Scientist: The binder covers a mostly helical surface, where phenylalanines and leucines lie among charged side chains. The target is a bacterial large polyvalent protein-associated domain-containing protein, possibly just one domain of it: MDEIFHKTFTFAKQLAKGFYFGVWAKSPPQCPAFGGEVVHITREGWEHIIDDTARTRNDVLGRLFTLERAKKLLEEAAAFQDHRERTDLPQKVEYWMFEAVVAEVKIRVVVRSIAGGQKHFLSVVKKGTIEKELV

The starting binder is a nanobody, numbered sequentially rather than by an antibody scheme: QVQLVESGGGLVQAGGSLRLSCAASGITVNNYAMGWYRQAPGKERELVAGILPGSSSGYYADSVKGRFTISRDNAKNTVYLQMNSLKPEDTAVYYCAAANSALDGKLYWGQGTQVTVSS

Predicted structure:
Amino acid sequence: MDEIFHKTFTFAKQLAKGFYFGVWAKSPPQCPAFGGEVVHITREGWEHIIDDTARTRNDVLGRLFTLERAKKLLEEAAAFQDHRERTDLPQKVEYWMFEAVVAEVKIRVVVRSIAGGQKHFLSVVKKGTIEKELV
Amino acid sequence: QVQLVESGGGLVQAGGSLRLSCAASGITVNNYAMGWYRQAPGKERELVAGILPGSSSGYYADSVKGRFTISRDNAKNTVYLQMNSLKPEDTAVYYCAAANSALDGKLYWGQGTQVTVSS
Repeated sequence: MDEIFHKTFTFAKQLAKGFYFGVWAKSPPQCPAFGGEVVHITREGWEHIIDDTARTRNDVLGRLFTLERAKKLLEEAAAFQDHRERTDLPQKVEYWMFEAVVAEVKIRVVVRSIAGGQKHFLSVVKKGTIEKELV
Repeated sequence: QVQLVESGGGLVQAGGSLRLSCAASGITVNNYAMGWYRQAPGKERELVAGILPGSSSGYYADSVKGRFTISRDNAKNTVYLQMNSLKPEDTAVYYCAAANSALDGKLYWGQGTQVTVSS
């Protein structure tokens, strides 16, 4: 990792961590798709976002920069696009997948519940950019 | 080419206020993570406040929470730092910083603007 990218990654992680725990976790979304049920913003979700054992750090960087859009999506979404249950695990695990364009960027957000417990934010991925011609 | 130009610094008495501006060209500020760093003489440069792409709410260092507010004006392509209840320990050069959503990998800097808070 070159020095320039390291500085960018450090900046992004610092901003995103402050937003995640200092803003989002303190005012978690009451998601309309779940009848206003709270989607929790947890340490486990943070650790999943920053996990670079199966992702490049560039991929992690992109996810960090998409967190605010994930917040807006979960606050406003009237429906999820897919719902899956894992039945091959010792505990019931459910996932809900949201896709939407938020501030000109198409994103996917995943919410998870384990053993019928509280729903929590798990991940966000940028799926594409709807961006006008740059000057 | 990306250019960030800070302005609004100056000399102010303790308890006073200043608003710093960061006018950007070559980028669209709403698509960038934007931040304010400061560096006091003999100290390391520290992140003071920042805002994620598309965000209307910001991150703040503990030392400035409740006193400083970062904001974005997309129509003017400008980021602000409103600094209230200034203290002598806020004296520093303040730098605007910008990073995009990953692919160019660069952290862009302005030239800095001096803020001096007298007791």

Colleague: All structures and binding effects here are computed, not measured. Of the binder's three CDR loops, CDR2 sets L52 against target L15, A16, F19 and F65. Binder A33 in CDR1 and A99 in CDR3 both meet target F11 and F65, while framework Y37 and L47 also cover F11. Each round alters the incumbent, the best design so far.

Scientist: Is I27V+G54A+S101T+K106F a predicted gain, loss or neutral for binding?

Colleague: A gain, so it becomes the incumbent. Binder T101 rests against target L61, G62 and F65, and F106 against target I4, where serine and lysine made only glancing contacts. Binder position 54 trades a backbone hydrogen bond to target K72 for packing against R69, and position 27 stays off the interface. Added nonpolar contact plausibly helps, but no single swap can take the credit.

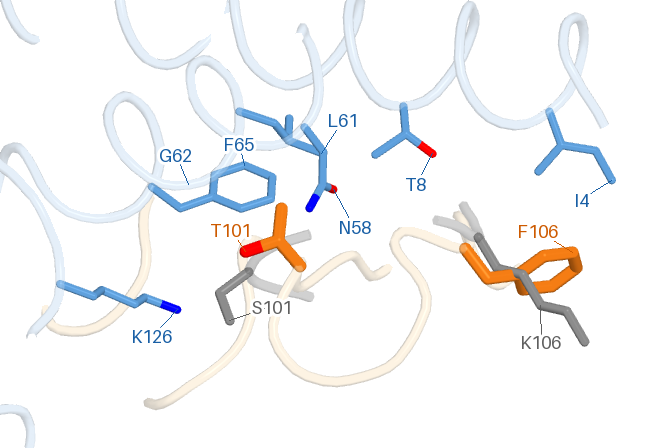
S101T+K106F near target I4, L61, G62 and F65, with old side chains gray, new ones orange and target residues blue. Here and below, any dashes link polar atoms that lie close in one sampled model; the text follows the consensus of the predictions, so the two can differ.

Scientist: Does A54P+S55D help or hurt predicted binding?

Colleague: It hurts greatly. Binder S55 hydrogen-bonds to target E68, whereas aspartate puts a negative charge beside that glutamate, which may outweigh its new salt bridge to target K72. The proline meets target E68, R69 and A103, but binder P53 and A99 lose their packing with target F65.

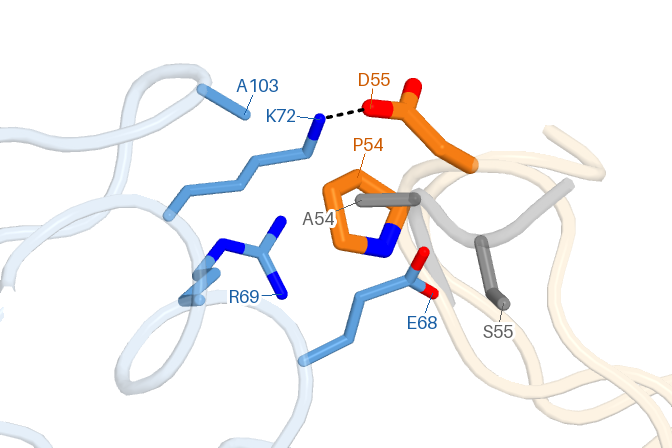
A54P+S55D beside target E68, R69, K72 and A103.

Scientist: Suppose I claim M34L+A99L+N100A+G105R binds better than the incumbent. Do you agree?

Colleague: No, it is predicted to bind far worse. It cannot be placed reliably on the target, so its contacts are unknown. In the incumbent, small A99 fits against target F11 and F65, and G105's backbone bonds to target T8. Larger residues might crowd those spots. Binder M34 and N100 have little contact to lose.

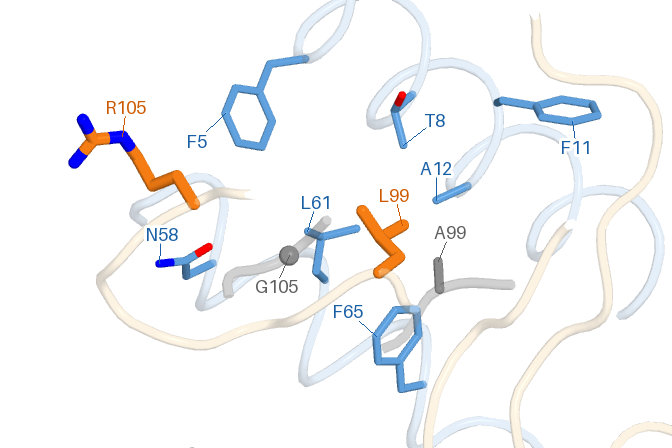
A99L+G105R with target T8, F11 and F65.

Scientist: How would you label G50W+Y59Q+T101I+F106I: gain, loss or neutral?

Colleague: A large predicted loss, with no trustworthy bound structure. The swaps replace binder Y59, T101 and F106, whose target partners include L15, L61 and I4 respectively. Binder G50 just grazes target L15, and tryptophan may not fit there.

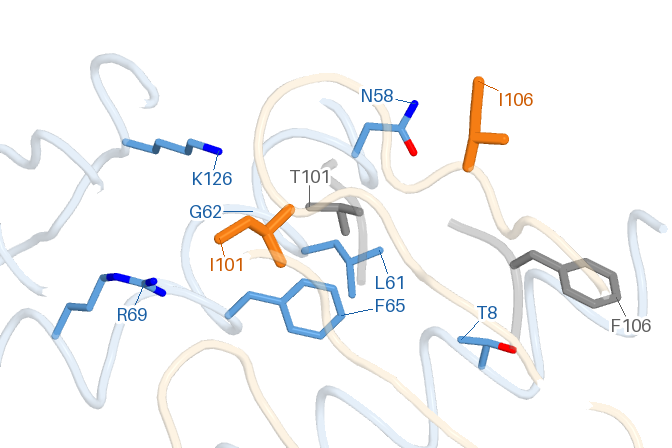
T101I+F106I with target T8, L61, G62 and F65.

Scientist: Should A33I+F106Q help or hurt?

Colleague: It is expected to hurt badly, and no dependable placement emerges. Branched isoleucine could overfill binder A33's space against target F11 and F65, while glutamine removes the ring covering target I4. Either could be responsible.

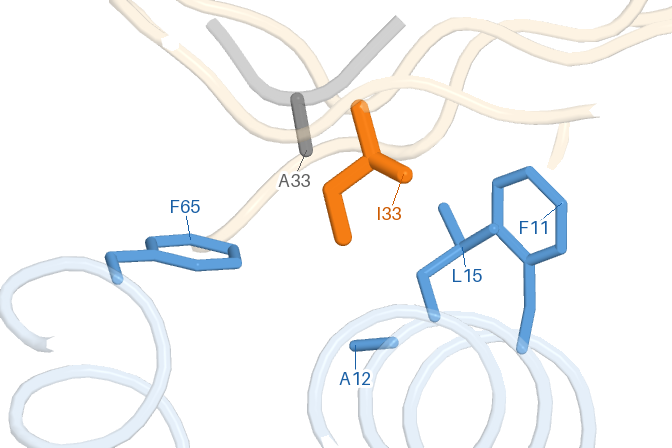
A33I among target F11, A12, L15 and F65.

Scientist: Agree or disagree: A102D beats the incumbent.

Colleague: Agree, it is predicted to bind better and is carried forward. Neither alanine nor aspartate steadily touches the target, but binder N100 gains packing with target F65, and T101 with target N58. The effect may be indirect, through the shape of CDR3.

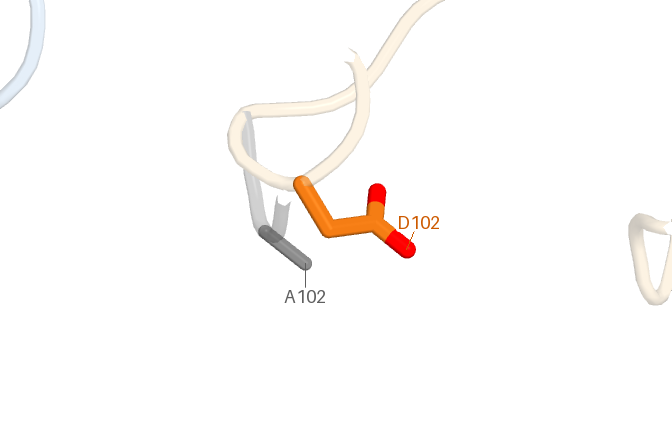
A102D, with no target residue close enough to draw.

Scientist: Gain, loss or neutral for I51V?

Colleague: Neutral in the prediction, so the incumbent stays. Both side chains only brush target L15, so losing one carbon presumably matters little.

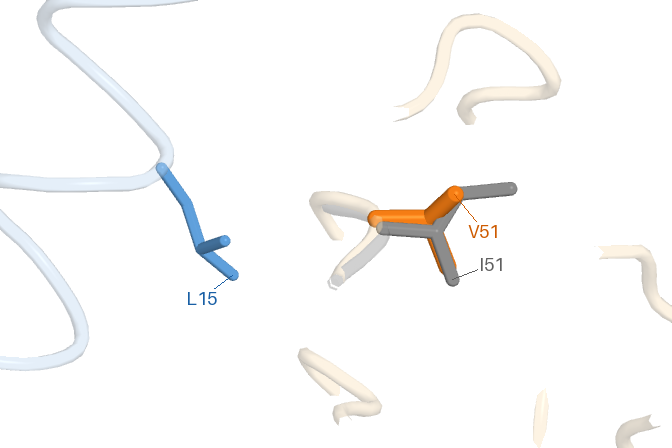
I51V near target L15.

Scientist: Is L52I+S55D a help or a hindrance?

Colleague: A major hindrance to modelled binding. Binder I52 keeps leucine's contacts with target L15, A16 and F19 and, like binder A54, now touches E68. Binder D55 reaches target F19, but again replaces the hydrogen bond to E68 with neighboring like charges. Repulsion is a recurring suspect, though this round doesn't isolate it.

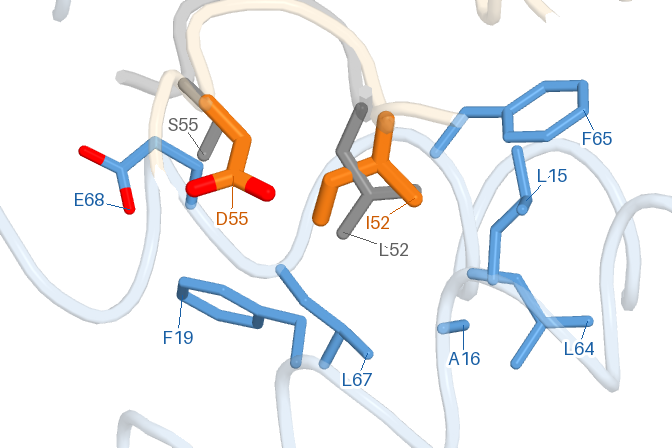
L52I+S55D with target L15, A16, F19 and E68.

Scientist: My claim is that I51V+P53L+G105I+L107K improves binding. Agreed?

Colleague: No, predicted binding is much worse, and the binder shifts. Its G105 and L107 both made backbone hydrogen bonds to target T8, and both bonds vanish. I105 lies against target F5, T8 and L61, but K107 has no steady partner. Binder L53 only skims target F65, where proline fitted closely, and V51 remains marginal. Binder A33 and Y37 also come off target F11, which new CDR1 contacts apparently cannot offset.

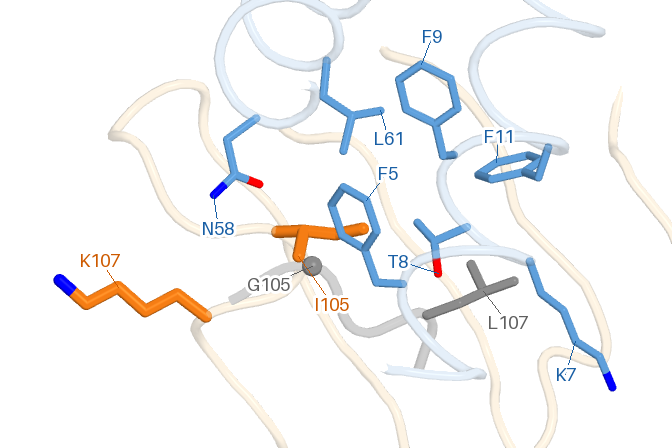
G105I+L107K with target F5, T8, F11 and L61.

Scientist: Which label fits I51V+L103R: gain, loss or neutral?

Colleague: A predicted gain, and both swaps join the incumbent. Binder V51 still only brushes target L15 and was neutral alone, which points to L103R. Yet neither leucine nor arginine there holds a target contact, and binder L107 loses its packing with target T8. The contacts don't explain this result.

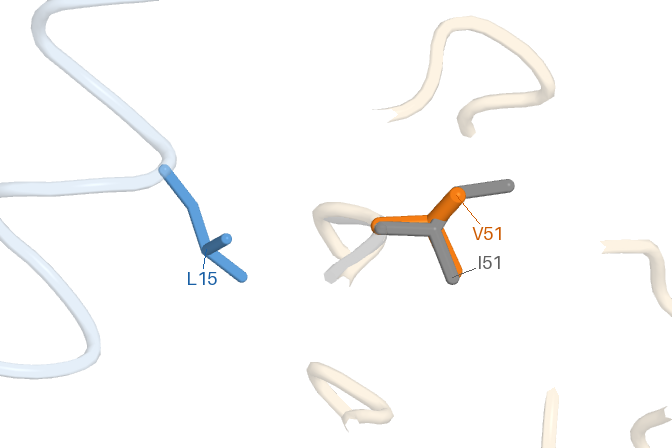
I51V beside target L15.

Scientist: Does L52V+S57M+Y59H+L107N help or hurt?

Colleague: It hurts computed binding severely, leaving no reliable arrangement to inspect. All four original residues touch nonpolar target side chains: L52 meets L15, A16 and F19, S57 meets V23, Y59 meets L15, and L107 meets F11. Disturbing so much packing together is a plausible cause.

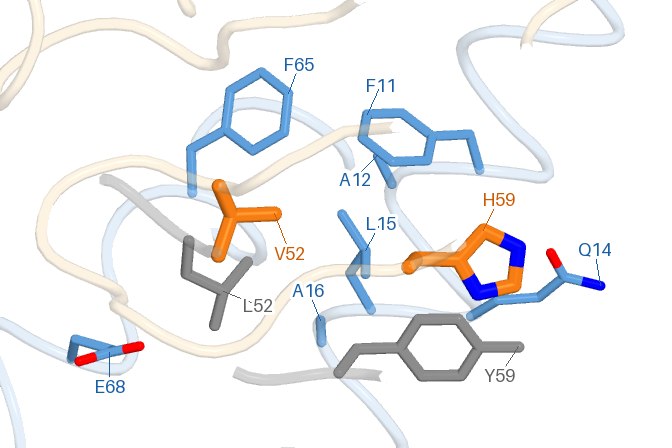
L52V+Y59H with target F11, L15, A16 and F65.

Scientist: Would you agree that V51T makes a better binder?

Colleague: I disagree; it is predicted to be about equal, so valine stays. Threonine has a similar shape and the same faint contact with target L15, and its hydroxyl seems tolerated.

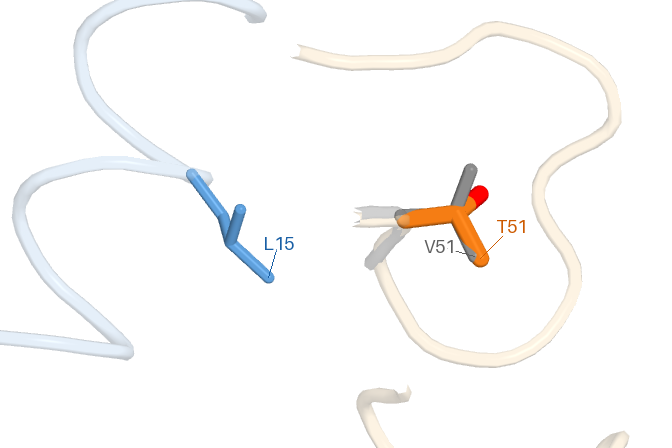
V51T near target L15.

Scientist: Is L52V alone a gain, a loss or neutral?

Colleague: A large predicted loss. Leucine spans target L15, A16 and F19, while the shorter valine reaches only L15. Binder T101 also loses packing with target N58. This lone swap suggests that being hydrophobic is not enough at position 52: the side chain needs reach.

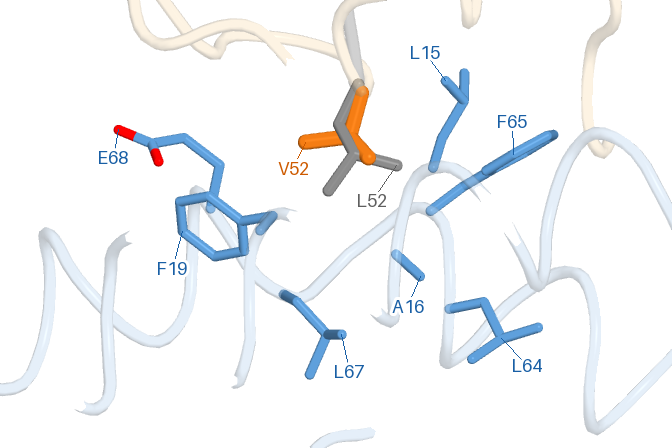
L52V with target L15, A16 and F19.

Scientist: Would N30M+G50W help or hurt?

Colleague: It is predicted to hurt greatly, and the binder's placement becomes uncertain. Binder N30 only grazed target R69 and A103, as G50 did target L15. Both variants with tryptophan at 50 fare this way, hinting at crowding, though neither tests it alone.

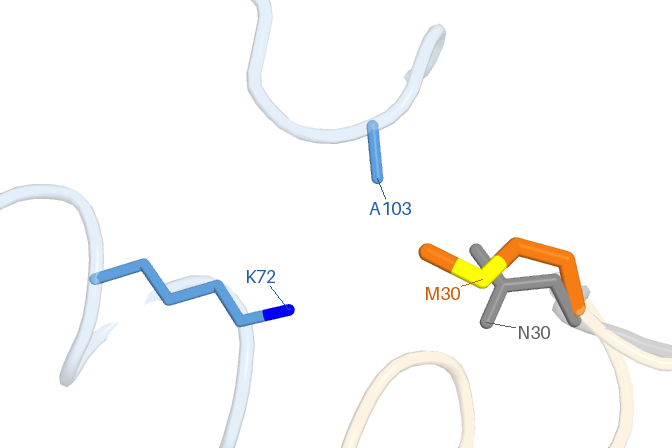
N30M near target K72 and A103, with the variant laid onto the earlier design's pose.

Scientist: Take the claim that V51I+A54G+T101S+D102V outdoes the incumbent. Agree or disagree?

Colleague: Disagree; expected binding is far worse. Binder G54 keeps the backbone bond to target K72 that A54 now makes, but loses packing with R69. Binder S101 touches target L61 and F65 but gives up threonine's packing and backbone bond with N58. Binder N31 loses its hydrogen bond to target R69, while I51 and V102 make only faint contact. These losses may add up, despite binder Y59 gaining target G18.

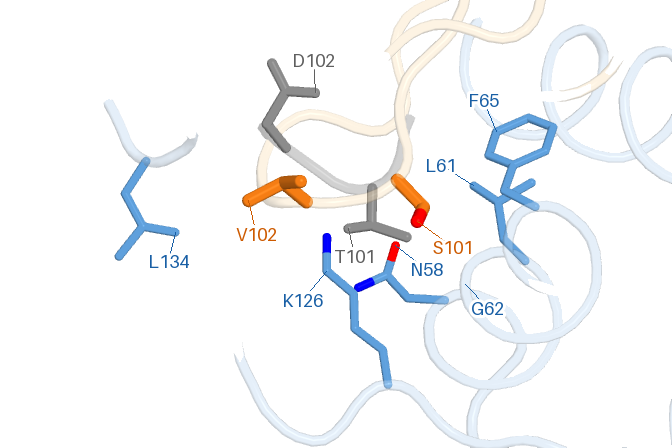
T101S+D102V with target N58, L61, F65 and K126.

Scientist: Do you call G50F+N100G a gain, a loss or neutral?

Colleague: A heavy predicted loss. Where glycine skimmed target L15, binder F50 presses against T8 and A12, and the binder moves. It finds some new contacts, but its A33 and Y37 leave target F11, and L47 leaves target Q14. Binder position 100 stays marginal. The ring may wedge the surfaces out of register, though the new glycine could also loosen CDR3.

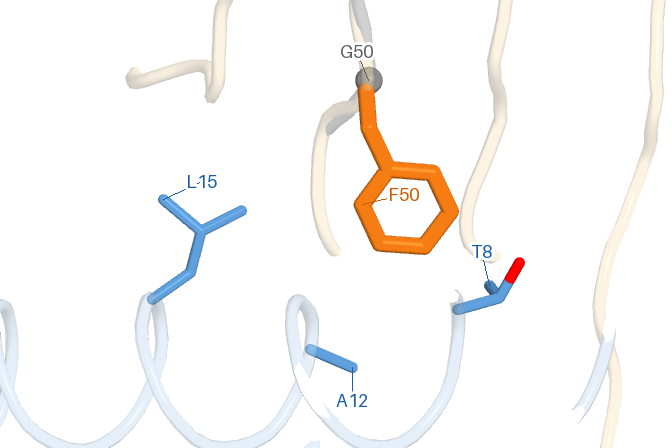
G50F near target T8, A12 and L15, with the old binder laid onto the new pose.

Scientist: Which design is best overall?

Colleague: The one carrying I27V+I51V+G54A+S101T+A102D+L103R+K106F. It is predicted to bind far better than the start, with a confidently modelled interface: QVQLVESGGGLVQAGGSLRLSCAASGVTVNNYAMGWYRQAPGKERELVAGVLPASSSGYYADSVKGRFTISRDNAKNTVYLQMNSLKPEDTAVYYCAAANTDRDGFLYWGQGTQVTVSS

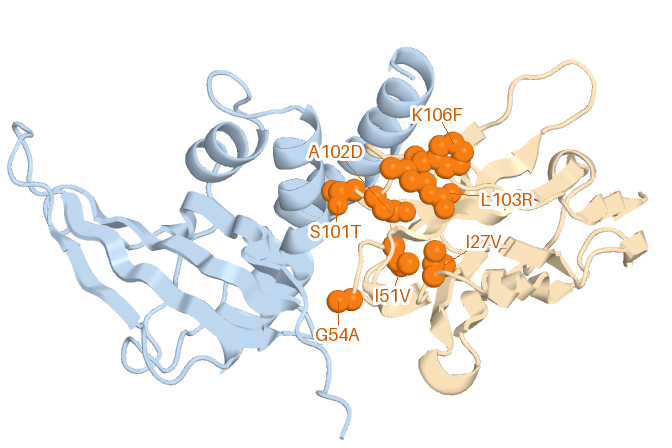
The final complex, with the target pale blue, the binder pale orange and side chains that differ from the start as orange spheres.

Scientist: What does this target want from a binder?

Colleague: The predictions favor a close nonpolar fit over target F11, L15, F19 and F65. Leucine at binder position 52 has the clearest support. Binder Y37, L47, P53 and L107 supply further packing, with small residues at 33, 50, 99 and 105. Binder A54, T101 and F106 are favored as a group.

Around that core, the best model has hydrogen bonds from binder S55 to target E68, N31 to R69 and G105's backbone to T8, plus a salt bridge from binder D104 to target R57. Aspartate at binder 102 and probably arginine at 103 help without steady contact, while 51 accepts isoleucine, valine or threonine.

The predictions argue against shortening binder L52. On the less certain evidence of combined swaps, they also disfavor enlarging the small residues, making 107 polar, and placing aspartate at 55 beside target E68.